User: What does the starting design look like, and how does it sit on its target?

Model: It is an 85-residue minibinder with four helices, set against a DNA-binding helix-turn-helix protein from Lactobacillales.

Target sequence: MKFSSIYPNFEEDLLREVSLQKVALRAIRLRVNHQLTQEEFAAKLDVKRAYLARLEAGHHNPTIMTLVELARQNGYEIEIKLKEKTF

Starting binder: MSLLDRFQRAVDEMPSAEEVEARFAQGPEGRLAVVELLVENLGAGIDFLSSDPDGDPETIAELQRHVEVLKRLKRRLEEVIRANQ

Backbone model:
Amino acid sequence: MKFSSIYPNFEEDLLREVSLQKVALRAIRLRVNHQLTQEEFAAKLDVKRAYLARLEAGHHNPTIMTLVELARQNGYEIEIKLKEKTF
Amino acid sequence: MSLLDRFQRAVDEMPSAEEVEARFAQGPEGRLAVVELLVENLGAGIDFLSSDPDGDPETIAELQRHVEVLKRLKRRLEEVIRANQ
């Protein structure tokens, strides 16, 4: 029996979960590396603490602009690179 | 290795979408490997936050629920792999 017959959207759901987990863990790391609580970090970013809590819990996929603004307010710059796929 | 070091390594070793898709192309074992990676990475975050006096209990509980869902998916994939042997 093939798993795709039981769960046809598994790969799409798992790719989404990987993306959400990457954002969540990176946000937690950024905050922890600056020795901040969620409340302190949210204040620094000018966002509600509840928003940051949902981001760190893997419930948000932020826009690129949200990521850029989060990084800039903490002294980081986000660089986005496009690379050509090869076969 | 410390809880912080384990957590930072998990963040550094998160795969790209291309790497995940390559794992999917390996078949059911590749899908299982991706699920196992997610369980490990969330576990590292949970363990670190649980040890942190400033760790938010609600955030920890939500991540624990994510891990439990992923562990169920892991078991289902393992059952399918065994059934096809």

The binder's first helix lies on target Leu25, Ile28 and Arg29. Its middle helices cover the target stretch from Phe10 to Gln21, and its fourth runs from target Ala57 to Phe3. All structures and binding effects here are computed by modelling the interface, not measured.

User: What happens when the binder takes Val34 to Ile, Val35 to Ala and Leu77 to Phe?

Model: The mutant is predicted to bind worse. Ile34 still meets target Leu14, and Phe77 keeps target Phe3 and Phe10, but Ala35 hardly reaches Leu14. Thinner cover on that leucine may be the cost, though the three mutations cannot be separated.

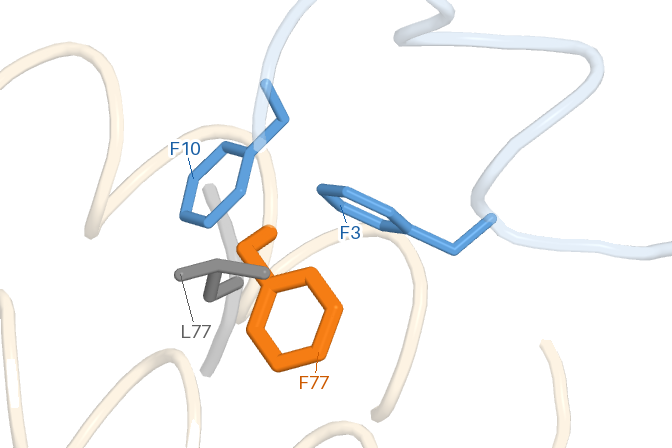
Leu77 to Phe beside target Phe3 and Phe10, with the old side chain gray, the new one orange and target residues blue. Here and below, any dashes link polar atoms that lie close in one sampled model; the description keeps to bonds found in a majority of the models.

User: What about Ser16 to Asp?

Model: It is predicted to be neutral. Either residue only grazes target Lys22 from this loop, and the new negative charge forms no salt bridge. The starting design remains the parent.

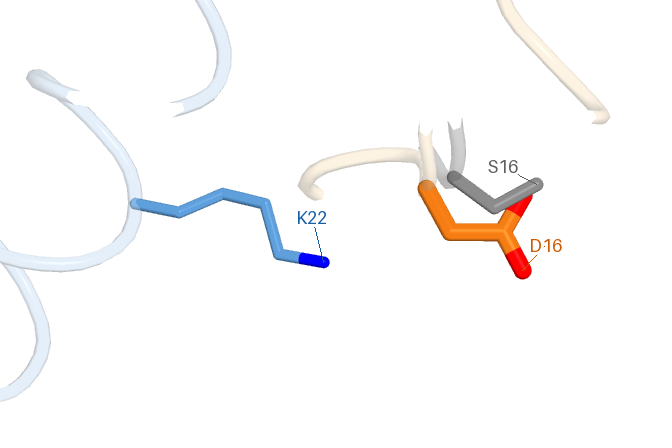
Ser16 to Asp near target Lys22.

User: And Glu18 to Lys, Glu21 to Asp and Glu62 to Phe?

Model: Predicted affinity is lower. Reversing the charge at 18 removes a salt bridge to target Lys83, and the shorter Asp21 nearly loses target Leu15. Phe62 keeps target Ala57 but cannot make the glutamate's hydrogen bond to target His59. Any of these losses could contribute.

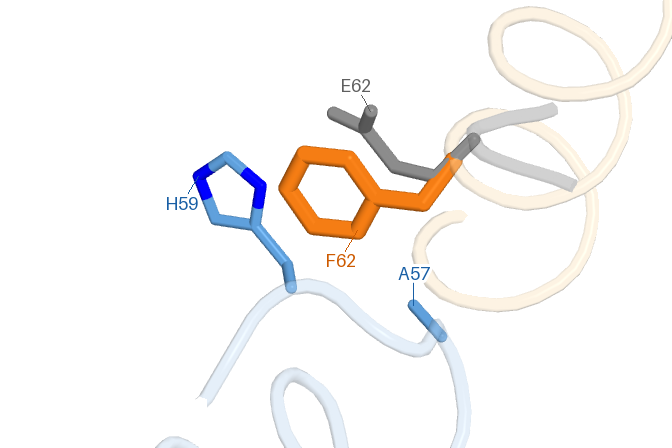
Glu62 to Phe with target Ala57 and His59.

User: How do Asp12 to Asn, Val34 to Thr and Glu62 to Ser fare?

Model: Predicted binding is about unchanged. Asn12 trades a salt bridge with target Arg29 for a hydrogen bond, and Thr34 stays on target Leu14. Ser62 still hydrogen-bonds to target His59 and adds a bond to the backbone of target Ala57, so each replacement seems to do much the same job.

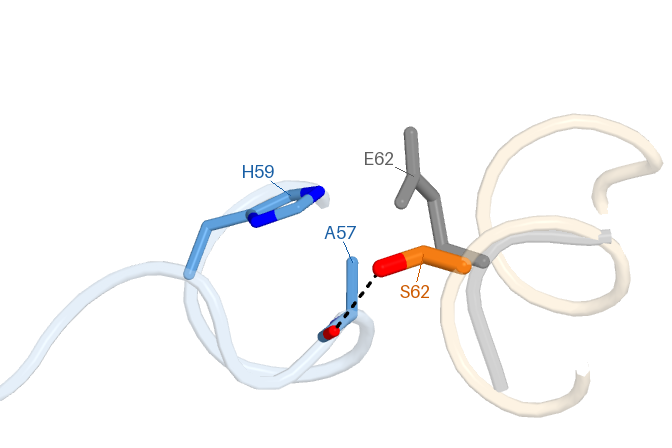
Glu62 to Ser with target Ala57 and His59.

User: What does Val34 to Tyr do alone?

Model: Its predicted effect is neutral. The ring extends from target Leu14 to Val18, while binder Val20 loses target Leu15 and Val18. The gain and loss may cancel.

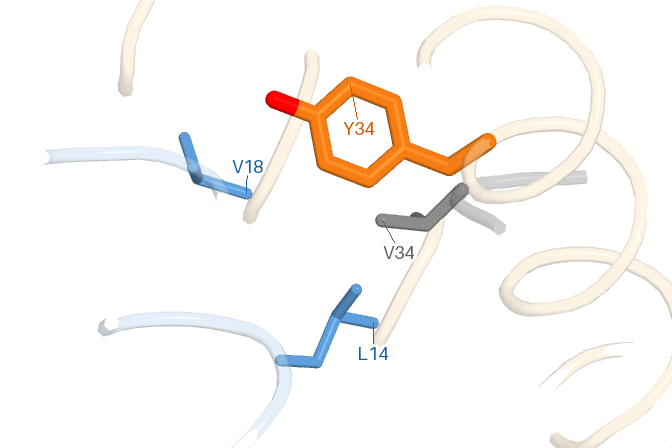
Val34 to Tyr beside target Leu14 and Val18.

User: What about Gln8 to His, Phe48 to Tyr and Leu77 to Lys?

Model: This mutant is predicted to bind about as well as the parent. His8 gives up a hydrogen bond to target Asn33 but has a backbone one with target Arg29. Tyr48 rests on target Val32 as the phenylalanine does. Lys77 keeps target Phe10 and loses Phe3, which binder Val69 and Leu73 pick up.

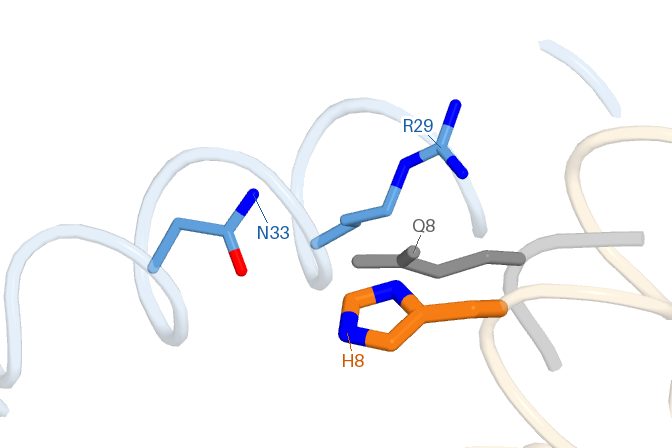
Gln8 to His near target Arg29 and Asn33.

User: And Leu63 to Gln with Arg76 to Asp?

Model: The pair is predicted to be beneficial, and this mutant becomes the parent. Gln63 keeps the leucine's contact with target Ala57 and adds a hydrogen bond to the backbone of target Glu56. Arg76 only brushes target Phe3 and Ile6, whereas Asp76 sits against Phe3 and Tyr7 and hydrogen-bonds to the tyrosine. Either new polar contact could account for the gain.

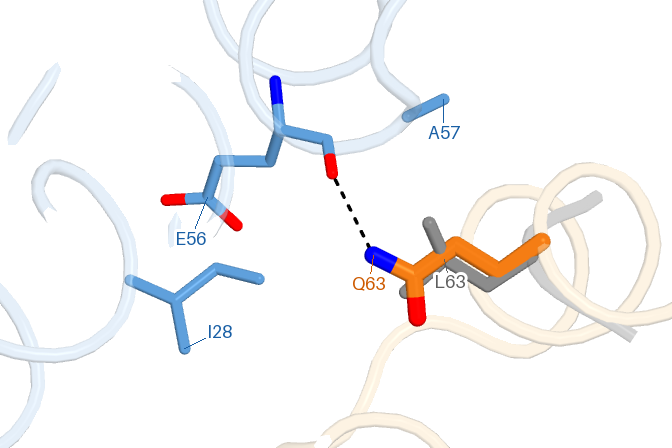
Leu63 to Gln with target Ile28, Glu56 and Ala57.

User: What happens with Gln8 to Glu, Val11 to Leu and Glu21 to Ala?

Model: Predicted affinity is far lower. Glu8 gains a salt bridge to target Arg29, but binder Asp12 loses its own. Ala21 drops the salt bridge that Glu21 makes with target Lys85 in this parent. Leu11 touches target Leu25, Arg26 and Arg29 just as valine does, so any strain from its size is not evident in its contacts.

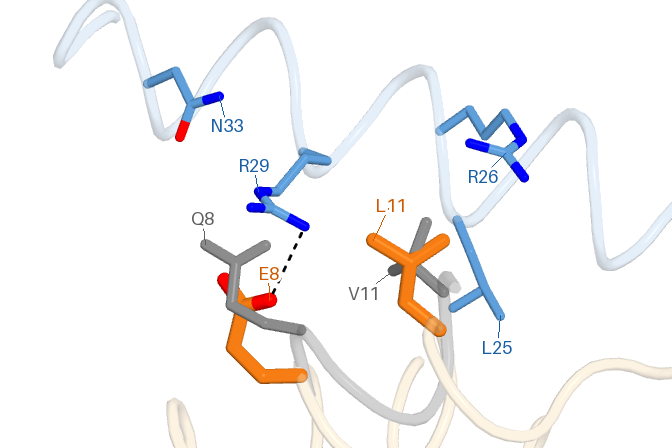
Val11 to Leu and Gln8 to Glu with target Leu25, Arg26, Arg29 and Asn33.

User: And Gln8 to Glu with Val11 to Phe?

Model: That is predicted to be deleterious. Glu8 again pairs with target Arg29, while Phe11 keeps target Leu25 and Arg26 but loses Arg29. Both this mutant and the previous one combine Glu8 with a larger residue at 11, so crowding, the added charge or both could be responsible.

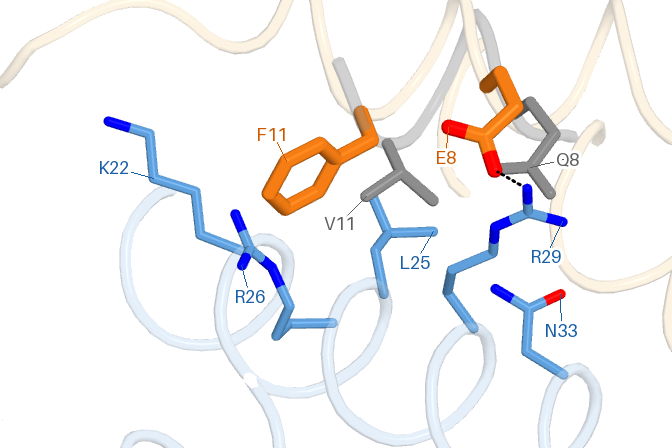
Val11 to Phe and Gln8 to Glu with target Lys22, Leu25, Arg26, Arg29 and Asn33.

User: What about Pro15 to Gly with Val34 to Thr?

Model: Together they are predicted to be neutral, although the binder shifts on the target. Gly15 loses the proline's contact with target Val18 but preserves the backbone hydrogen bond to target Lys22, and Thr34 stays on target Leu14. Binder Phe7 and Val11 leave target Arg29 as binder Leu4 moves onto it, perhaps compensating.

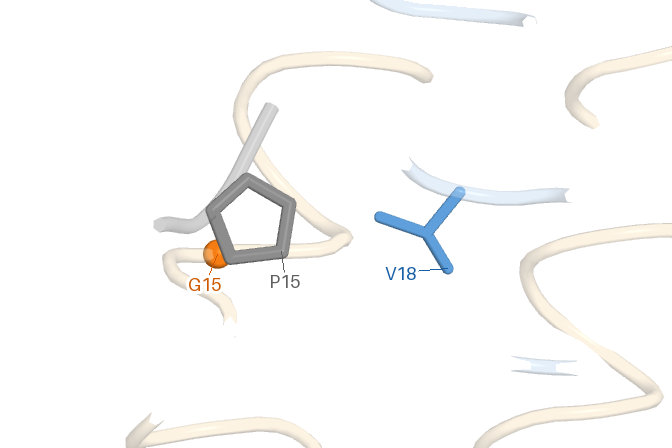
Pro15 to Gly beside target Val18.

User: And Pro15 to Asp by itself?

Model: It is predicted to bind far worse. Asp15 makes only glancing contact with target Val18 and Lys22, and the backbone hydrogen bond disappears. Since the glycine mutant tolerates losing Val18, the likelier problem is that missing bond, or a charge placed beside a hydrophobic patch.

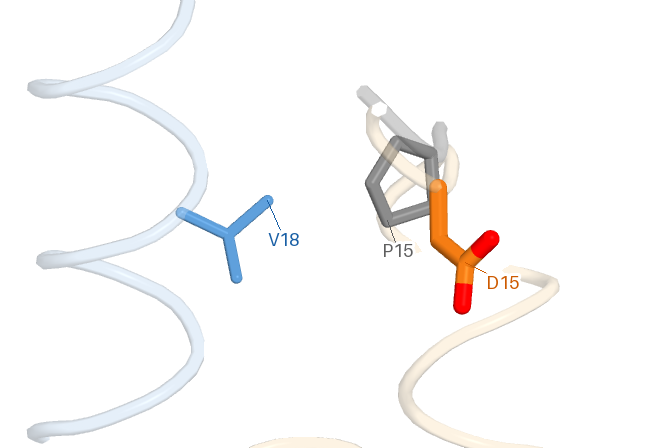
Pro15 to Asp beside target Val18.

User: How does Met14 to Gln with Glu21 to Arg do?

Model: Predicted affinity hardly moves. Met14 spreads over target Val18, Gln21, Lys22 and Leu25, while Gln14 keeps Lys22 and hydrogen-bonds to the backbone of Gln21. Arg21 exchanges the salt bridge with target Lys85 for contact with target Leu15, which suggests that bridge is dispensable.

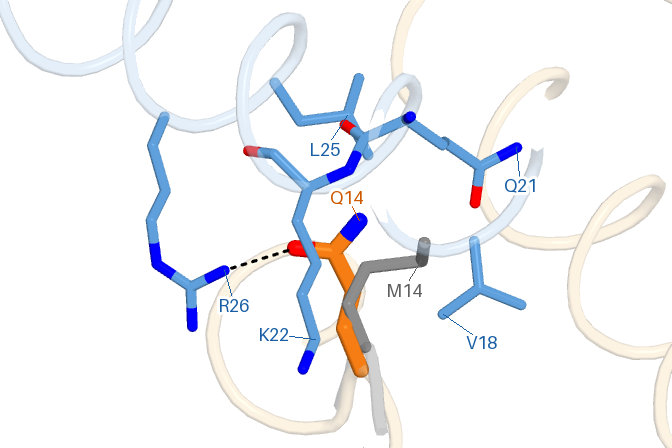
Met14 to Gln with target Val18, Gln21, Lys22, Leu25 and Arg26.

User: What about Phe48 to Leu with Asp76 back to Arg?

Model: The mutant is predicted to bind worse. The smaller Leu48 no longer reaches target Val32, and Arg76 gives up the hydrogen bond to target Tyr7, only skimming Phe3 and Ile6. This fits a useful role for Asp76, but the lost ring could matter too.

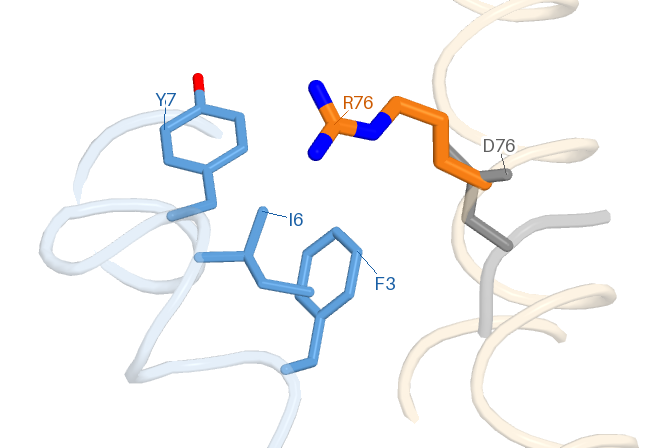
Asp76 to Arg with target Phe3, Ile6 and Tyr7.

User: And Phe7 to Arg with Arg31 to Tyr?

Model: These are predicted to be deleterious together. Phe7 lies on target Ile28 and Arg29, whereas Arg7 touches only Leu25 and brings positive charge to a basic helix. Tyr31 keeps target Phe10 and Glu11, but the salt bridge to Glu11 becomes a hydrogen bond. Both changes plausibly suit the surface less well.

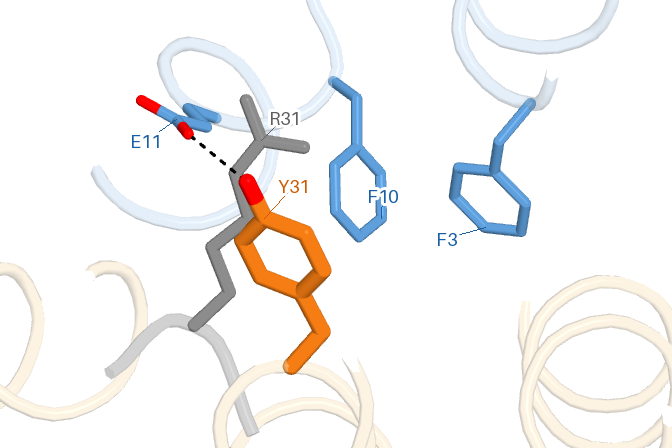
Arg31 to Tyr with target Phe3, Phe10 and Glu11.

User: What does Thr59 to Val do?

Model: Predicted affinity is higher, and the mutation is carried forward. Swapping a hydroxyl for a methyl removes the hydrogen bond to target Gln38, but adds target Ala53 to the existing contacts with Glu56 and Ala57. A nonpolar side chain probably suits these alanines better, and binder Asp56 takes over the hydrogen bond to Gln38.

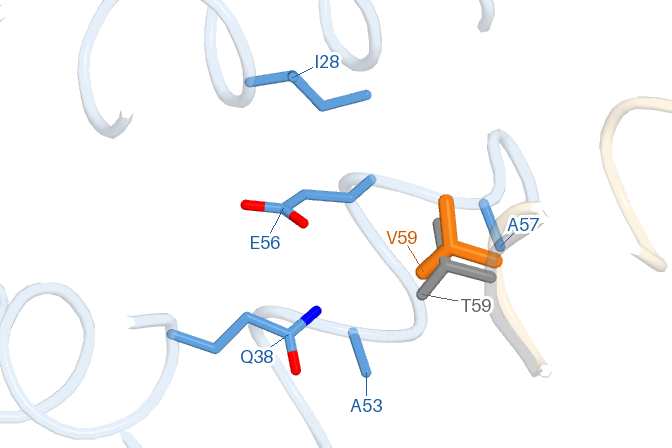
Thr59 to Val with target Ile28, Gln38, Ala53, Glu56 and Ala57.

User: What about Gln8 to Ser, Gln63 to His and Leu73 to Val?

Model: This mutant is predicted to bind better, and all three mutations are kept. Ser8 hydrogen-bonds to target Arg29, in place of the glutamine's bond to target Asn33. His63 loses a bond to target Gln21, but retains the one to the Glu56 backbone and rests on Ala57. Val73 keeps target Tyr7 and Phe10 while releasing Phe3. The contacts do not reveal which mutation drives the gain.

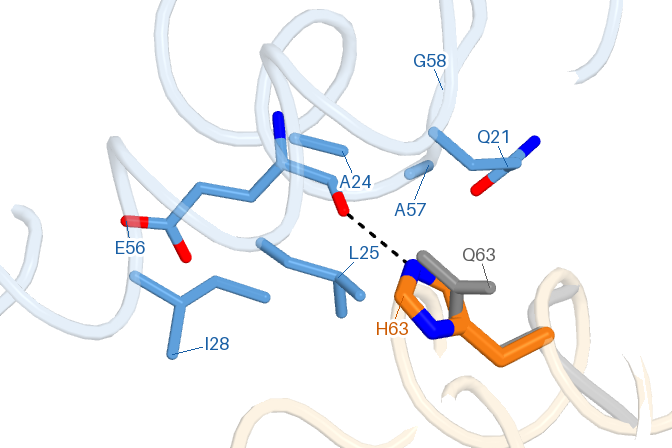
Gln63 to His with target Gln21, Ala24, Leu25, Ile28, Glu56, Ala57 and Gly58.

User: Which design comes out best overall?

Model: That last mutant, which differs from the start by Ser8, Val59, His63, Val73 and Asp76. It is predicted to bind far better than the starting design, with a confidently modelled interface.

Final binder: MSLLDRFSRAVDEMPSAEEVEARFAQGPEGRLAVVELLVENLGAGIDFLSSDPDGDPEVIAEHQRHVEVLKRVKRDLEEVIRANQ

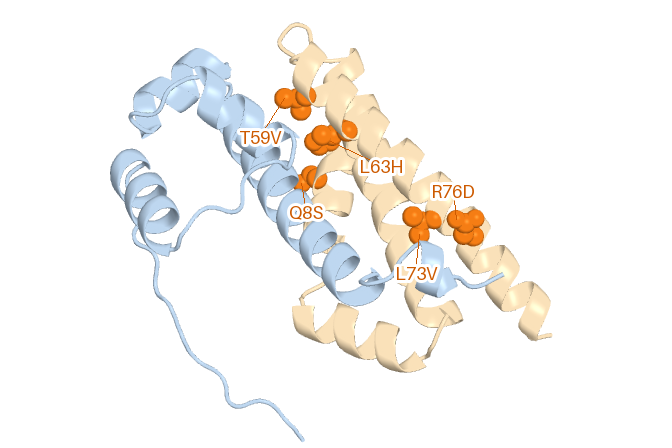
The final complex, with the target pale blue, the binder pale orange and side chains that differ from the start as orange spheres.

User: So what does this target want from a binder?

Model: The predictions favor hydrophobic cover along its helices: binder Phe7 and Val11 around target Leu25 and Arg29, an aromatic residue at 48 on target Val32, and Val35 on target Leu14. A small nonpolar residue at 59 suits target Ala53 and Ala57, the one gain traced to a single mutation.

Around that cover, they favor well-placed polar partners: binder Ser8 and Asp12 for target Arg29, Arg31 for target Glu11, a hydrogen-bonding residue at 62 for target His59, a donor at 63 for the target's Glu56 backbone, and Asp76 for target Tyr7. The binder's backbone at 15 should stay bonded to target Lys22, while positions 16 and 34 appear tolerant.

The clearest thing to avoid is Asp at 15. With less certainty, because they appear only in combinations, the predictions also disfavor Glu8 alongside a larger residue at 11, Arg at 7, Tyr at 31, Phe at 62, and smaller side chains at 35 or 48.